# Editing a minibinder against a lipocalin-like protein

The target is a lipocalin-like domain-containing protein from Eubacteriales.

Target sequence: MNHTYFLEPLTWVAEGTYYDDSGNTYPLCGEVKIERNAAIWTLQGYLEVQFDKPVRFTNNYTITQESPCTLRWESYNPALGTLRGTFELFGDAIMSHYTSTDGVYSGAETLLQKSAETYENTGVSFQNGRRLSAWTATLRAKRS

Starting binder: MSEEEDLKERLREAGMTKAPPEAIKEMLKVIESDVDEDEFIDLVQKAAERIGIPVMLYNPLLKILRELHRKYRRQ

Here is the predicted structure of the unmutated complex.
């Protein structure tokens, strides 16, 4: 399968649902774009969750290709420090997991390709093995 | 225990051990603010955006800051 998420310079628009640690649900939206430069790729985006009012959370990853099917990524954040993970590419699926440096936080997500322009995304995060969050979303390529 | 020490301990217990000094300072301003619950939530949301915390930590942070706001709110 040709994963357009990484291979095409597209902006992906997300719409879906965020679930907190108590099972409450909130609408989410967002955007993400991957840019490929020689040795280092970047993922930049945001997630906006409709808590009492909309809150925007930005994401910035650096990505390197380890093999044809495995990418490694890192993301710094001020509260947890560096998160490290992988993207594993198999069939129609992109599967990812990460941990924080001290192992307290971890998470996983999948992106299942439905077409060249559509992915279904699900994910979950944990603190010491206890679920903190989950989400489901559809990602659609934005056309210029 | 000072406000700052109390805040740092609560953050540490939640695994938020990497907050830089400017983030701590911003959180302290929020817990001291003389505002009602609705405006308090607005302040937390803005602080979370400025600090750049990940989304999964928003609710844990809100719980911490709400408890400390009750304790340290300046009238």
């Amino acid at each position: 399968m040709n994963h357009t998420y990484f291979l095409e310079p597209l902006t992906w628009v997300a719409e879906g649902t965020y679930y907190d640690d108590s099972g409450n649900t909130y609408p989410l939206c967002g955007e993400v774009k991957i840019e490929r430069n020689a040795a280092i790729w970047t993922l930049q985006g945001y997630l906006e969750v409709q808590f009492d009012k909309p809150v925007r959370f930005t994401n910035n990853y650096t990505i390197t290709q380890e093999s044809p099917c495995t990418l490694r990524w890192e993301s710094y954040n001020p509260a947890l420090g560096t998160l490290r993970g992988t993207f594993e590419l198999f069939g129609d699926a992109i599967m990812s997991h990460y941990t924080s440096t001290d192992g307290v936080y971890s998470g996983a997500e999948t992106l299942l390709q439905k077409s060249a322009e559509t992915y279904e995304n699900t994910g979950v995060s944990f603190q010491n093995g206890r679920r903190l969050s989950a989400w489901t979303a559809t990602l659609r390529a934005k056309r210029s | 225990m000072s406000e700052e020490e109390d805040l740092k301990e609560r953050l540490r217990e939640a695994g938020m051990t990497k907050a830089p000094p400017e983030a701590i300072k911003e959180m302290l301003k929020v817990i001291e603010s003389d505002v009602d619950e609705d405006e308090f939530i607005d302040l937390v949301q803005k602080a979370a955006e400025r600090i750049g915390i990940p989304v999964m930590l928003y609710n844990p942070l809100l719980k911490i800051l709400r408890e400390l706001h009750r304790k340290y709110r300046r009238q």

Every structure here, and every gain, loss or tie in binding, is computed rather than measured.

## Trial 1

The binder edits are K18→P, I41→V and Y58→D. Loop residue K18 hydrogen-bonds backbone to backbone with target A79 and lies against target A79, L80 and G81. I41 in helix 3 grazes target D52, and Y58 in helix 4 rests on target F51 and F57.

The variant is predicted to bind far more weakly, so the starting design remains the incumbent. No reliable pose emerges. Proline lacks a backbone NH and aspartate suits an aromatic patch poorly, so either may contribute.

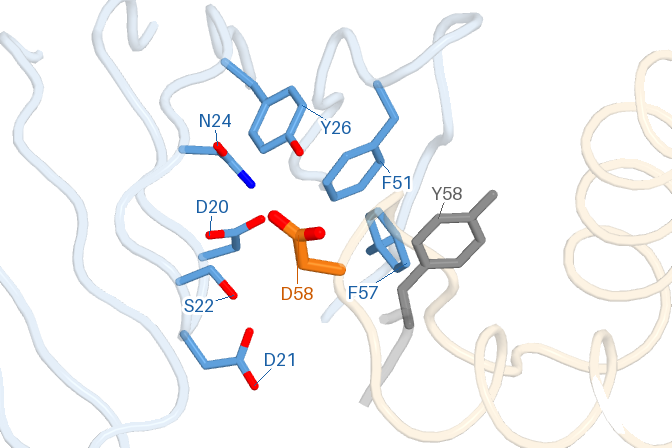
Y58→D near target F51 and F57, with the variant laid onto the earlier pose; old side chains are gray, new ones orange and target residues blue. Throughout, dashed lines are the polar contacts of just the one model drawn; the text follows the consensus of the predictions, so the two can differ.

## Trial 2

K18→Q revisits the loop beside target A79. It comes with G52→N, at a loop residue skimming target P78, and N59→F, at a helix 4 residue just reaching target D20 and F51.

Together they are predicted to boost binding, and the variant becomes the incumbent. Q18 keeps the backbone bond, N52 hydrogen-bonds to the backbone of target T58, and F59 settles against target D20, Y26 and F51. These additions plausibly outweigh the lost salt bridge from binder K63 to target D21, though no edit is isolated.

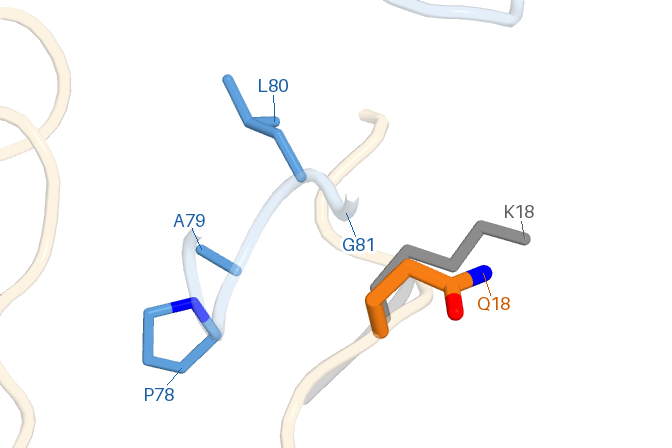
K18→Q beside target P78, A79, L80 and G81.

## Trial 3

This trial combines E49→D, V55→I and F59→V. E49 in helix 3 touches target V55 and R56, hydrogen-bonding to the latter's backbone. Binder V55 in helix 4 sits among target Y18, L47, F51 and F57, while F59 covers target D20, Y26 and F51.

The combination is predicted to diminish binding and is dropped. D49 scarcely reaches target R56, and V59 retains only target F51. I55 trades target F51 for V49 and gains a backbone bond to Y18. Shorter reach at 49 and 59 may be the cost, along with lost backbone bonds at binder Q18 and N52.

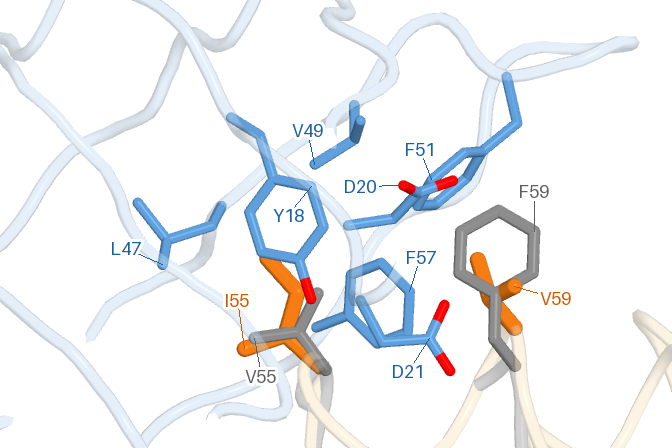
V55→I and F59→V among target Y18, D20, L47, V49, F51 and F57.

## Trial 4

P54→L changes the loop residue just before helix 4, which leans on target N77.

This variant is predicted to bind more tightly and takes over as incumbent. L54 still touches target N77, and binder M56 now reaches target Y105. Releasing proline's backbone constraint may let the helix seat better.

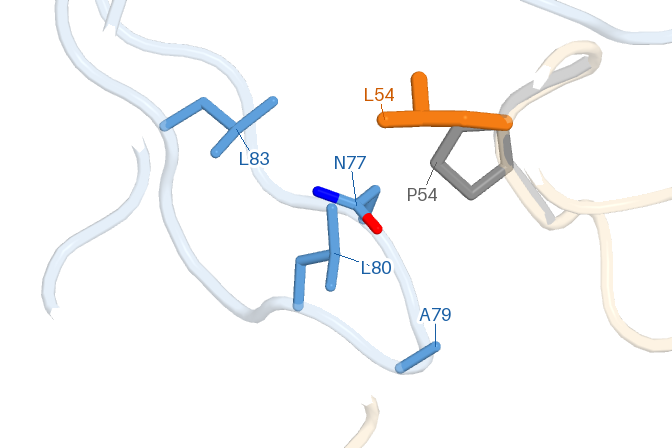
P54→L near target N77, A79, L80 and L83.

## Trial 5

M56→F alters a helix 4 residue nestled against target Y98, Y105, S125 and L132.

The edit is predicted to diminish binding sharply and is not kept. F56 loses target Y105, while binder A14 loses its bonds to target Y105 and Q127, and binder M16 leaves target A79. New contacts form around target F57 and N77, suggesting that this particular binder shifts to accommodate the ring.

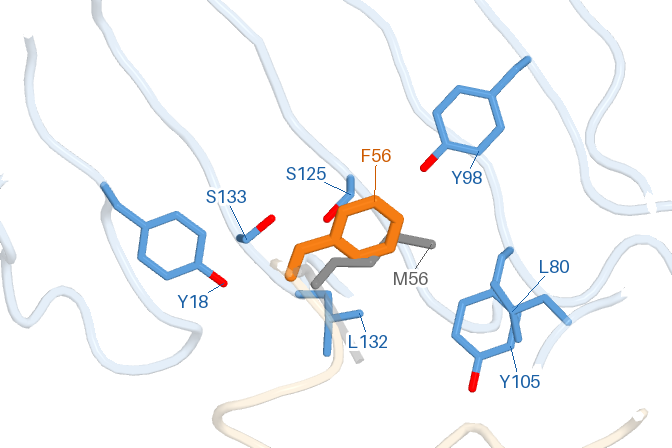
M56→F among target Y98, Y105, S125 and L132.

## Trial 6

A19→E, P20→K and I51→V come together. Loop residue A19 brushes target A79, while its neighbor P20 and I51 in helix 3 both contact target P78.

The resulting binder is predicted to bind much more weakly, and the incumbent stays. No dependable pose is found. Charges may be unwelcome beside this nonpolar target loop, but the edits cannot be separated.

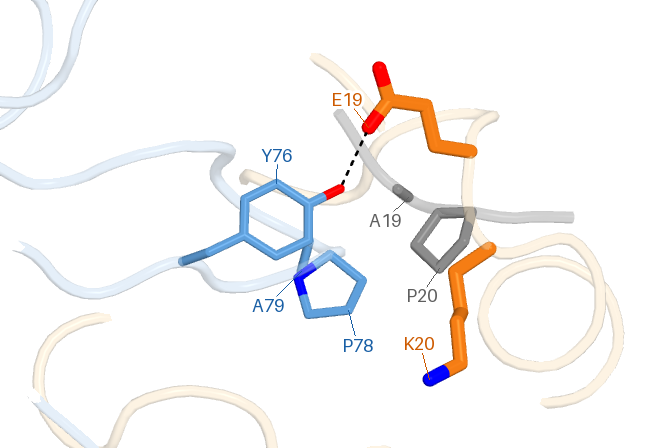
P20→K and A19→E near target Y76, P78 and A79.

## Trial 7

The edits are M16→K, K46→A and V55→I. Loop residue M16 touches target A79, and K46 in helix 3 has no lasting partner. Binder V55 sits among target Y18, L47, F51 and F57, with a backbone bond to Y18.

These changes are predicted to diminish binding greatly and are discarded. The pose is uncertain. Isoleucine allowed a pose in trial 3, which casts some suspicion on the charge at 16.

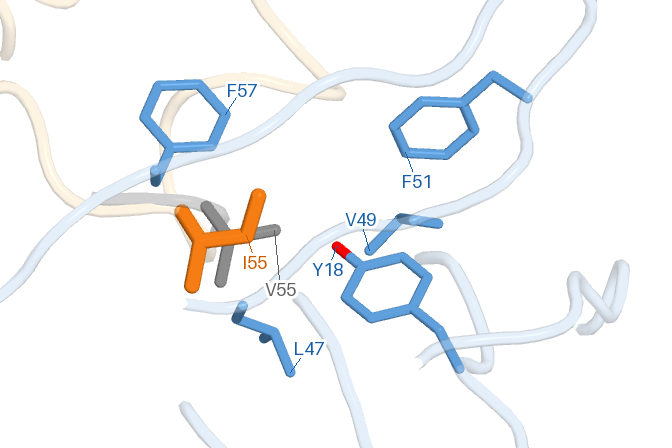
V55→I among target Y18, L47, V49, F51 and F57.

## Trial 8

D42→N neutralizes a helix 3 residue that forms a salt bridge with target K53.

Despite its similar shape, the variant is predicted to bind far more weakly, leaving the incumbent in place. N42 hardly meets target K53, and the contacts of binder A14 and M16 disappear. The charge pair may help hold the whole binder in position.

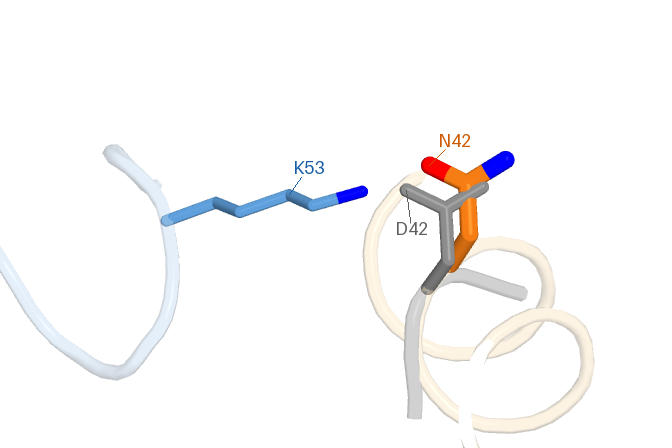
D42→N beside target K53.

## Trial 9

A14→M enlarges a helix 1 residue whose backbone hydrogen-bonds to target Y105 and Q127.

The edit is predicted to diminish binding and is rejected. Both bonds survive, and binder I53 and L54 gain packing on target F57 and L83, respectively. The contacts do not explain the decline.

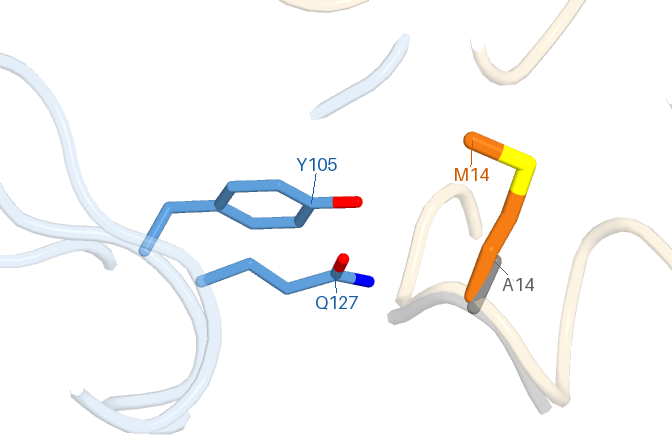
A14→M near target Y105 and Q127.

## Trial 10

F59→S replaces the ring lying against target D20, Y26 and F51.

With serine, the binder is predicted to bind much more weakly, so F59 stays. S59 touches only target D20, and the returning salt bridge from binder K63 to target D21 does not compensate. As with valine, a small side chain apparently leaves the aromatic patch poorly covered.

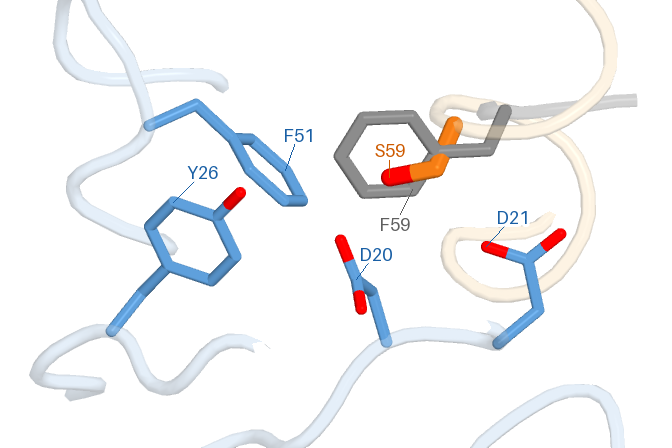
F59→S near target D20, D21, Y26 and F51.

## Trial 11

Q45→M, L54→M and Y58→F are tried together. Q45 in helix 3 contacts target V55, L54 contacts target N77, and Y58 contacts target F51.

The set is predicted to diminish binding severely, and the incumbent holds. Without a trustworthy pose, the loss cannot be traced to any one edit.

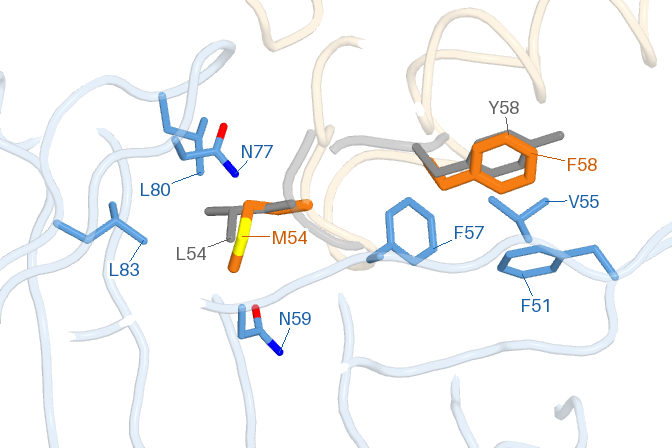
L54→M and Y58→F near target F51, F57, N77, L80 and L83.

## Trial 12

The edits are Q18→L, A19→L and K46→D. Q18 bonds to the backbone of target A79 and touches target L80 and G81. A19 only grazes target A79, and K46 has no consistent contact.

The variant is predicted to bind about as tightly as the incumbent, which is retained. L19 packs against target P78 and A79 with a backbone bond to P78, and D46 pairs with target K53. However, L18 loses target G81, binder T17 loses its backbone bond to target A79, and binder E49 leaves target V55. Gains and losses may cancel.

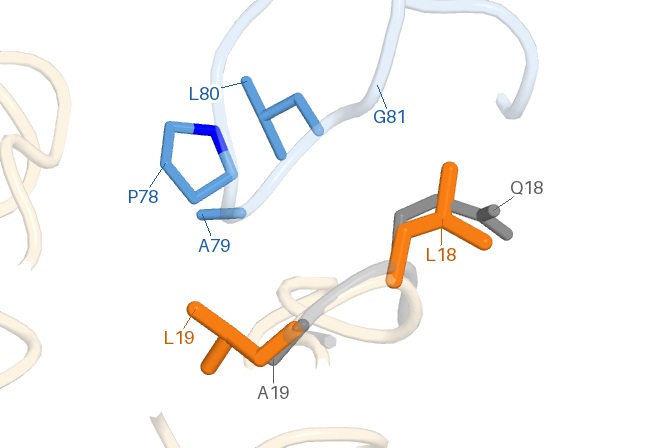
Q18→L and A19→L beside target P78, A79, L80 and G81.

## Trial 13

Y58→L puts an aliphatic side chain where tyrosine meets target F51.

This edit is predicted to diminish binding drastically and is set aside. No credible pose remains, suggesting that hydrophobicity alone cannot stand in for tyrosine.

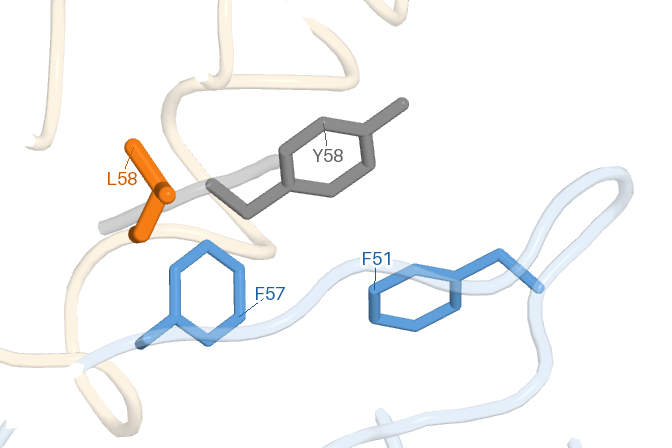
Y58→L near target F51 and F57.

## Trial 14

G15→V, I53→F and V55→T are combined. In the loops, G15 lightly touches target L80, D102, V104 and Y105, and I53 skims target F57 and P78. Binder V55 occupies the pocket of target Y18, L47, F51 and F57.

The variant is predicted to bind far more weakly and is not adopted. Its pose is unresolved. Crowding in the loops or a hydroxyl in the nonpolar pocket could be responsible.

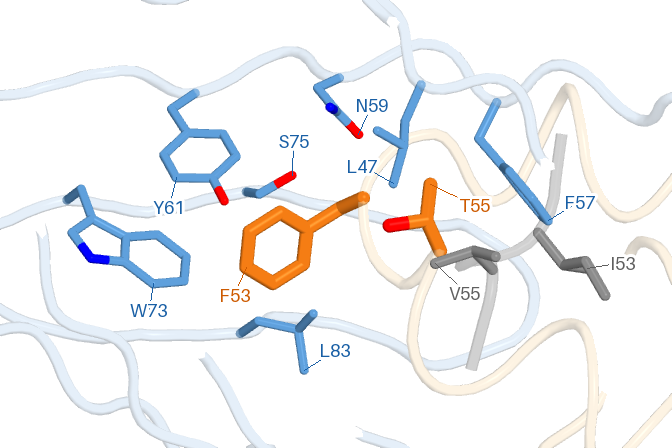
V55→T and I53→F near target L47, F57, Y61, W73 and L83.

## Trial 15

A19→F enlarges the loop residue that just reaches target A79.

The edit is predicted to boost binding, giving a new incumbent. F19 lies over target P78 and A79 and forms a backbone bond with P78. Binder Q18 gains packing on target A79, while binder P20 leaves target P78. Aromatic rings pack well against proline, which may secure the two loops together.

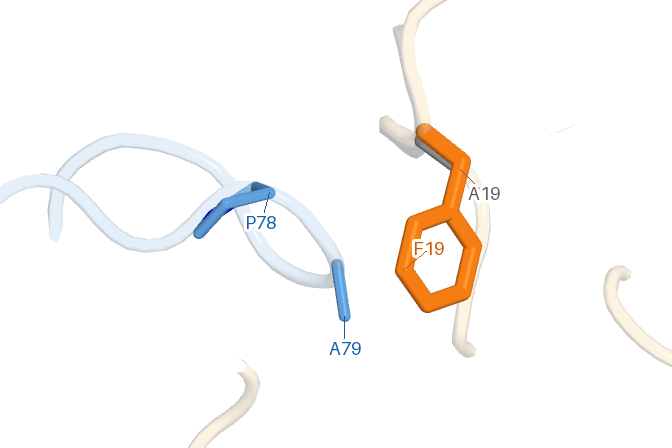
A19→F beside target P78 and A79.

## Trial 16

M56→F returns, now with F19 present. Here M56 contacts target Y105, S125 and L132.

The edit is predicted to leave binding essentially unchanged, so M56 stays. F56 keeps those partners and adds target L80 and Y98, without the losses of trial 5. The backgrounds differ only at position 19, so F19 may steady the pose enough to tolerate the ring.

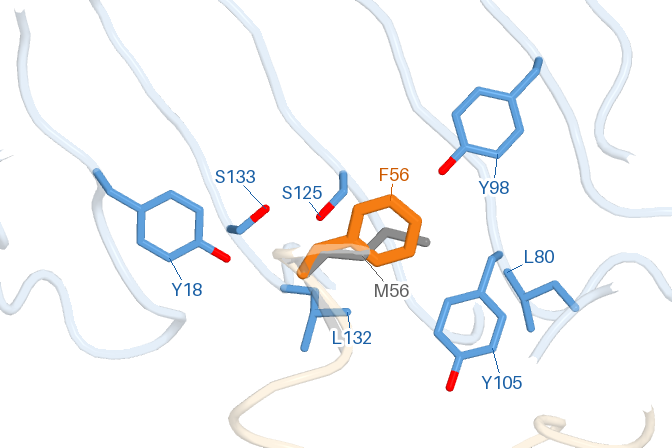
M56→F among target L80, Y98, Y105, S125 and L132.

## Trial 17

Y58→F removes only the hydroxyl from the ring touching target F51.

The variant is predicted to bind much more weakly, and the incumbent stands. F58 lies against target V55 and F57 instead. Binder E49 loses packing on target R56, and binder V55 loses its bond to target Y18. The hydroxyl may help position the ring, although no hydrogen bond to the target accounts for this.

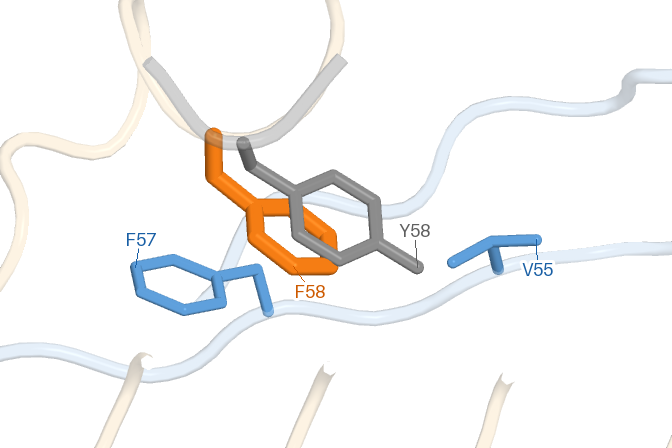
Y58→F near target V55 and F57, with the old binder laid onto the new pose.

## Trial 18

The edits are A14→S, Q18→L and I41→N. The A14 backbone bonds to target Y105 and Q127, Q18 lies along target A79, L80 and G81, and I41 rests on target D52.

They are predicted to diminish binding and are not carried forward. S14 and L18 keep their backbone bonds, but L18 packs only on target L80, and N41 scarcely reaches target D52. Thinner packing is a plausible cause.

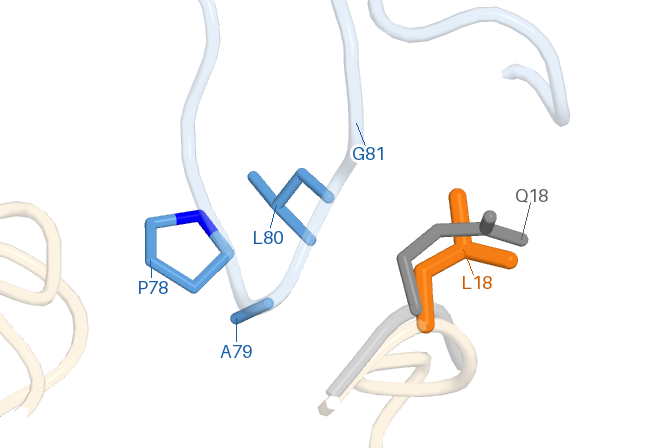
Q18→L beside target P78, A79, L80 and G81.

## What the target favors

The best design, from trial 15, carries K18→Q, A19→F, G52→N, P54→L and N59→F. It has a confidently modelled interface and is predicted to bind far more tightly than the starting design.

Final binder: MSEEEDLKERLREAGMTQFPPEAIKEMLKVIESDVDEDEFIDLVQKAAERINILVMLYFPLLKILRELHRKYRRQ

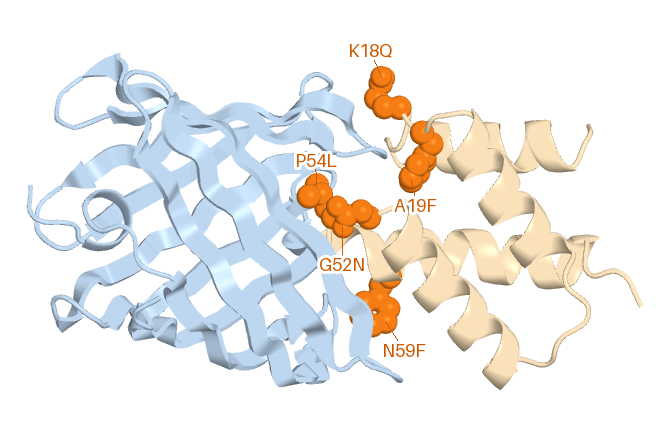
The whole final complex, with the target pale blue, the binder pale orange and side chains that differ from the start as orange spheres.

The predictions favor a largely nonpolar face on binder helix 4. Valine at 55 fits among target Y18, L47, F51 and F57, tyrosine at 58 meets target F51, and phenylalanine at 59 covers target Y26 and F51. Methionine at 56 and leucine at 57 lie against target Y105. Just before the helix, leucine is preferred to proline at 54.

They also favor backbone pairing of binder residues 17 to 19 with target P78 and A79, with glutamine at 18 and an aromatic ring at 19. Around the edges, alanine at 14 bonds through its backbone to target Y105 and Q127, and aspartate at 42 pairs with target K53. Glutamate at 49 and asparagine at 52 reach the backbone of target R56 and T58, respectively.

The predictions argue against replacing binder Y58, shrinking F59, neutralizing D42 or enlarging A14. Phenylalanine at 56 is at best neutral. New charges beside target P78 and A79 are suspect, though they were tried only alongside other edits.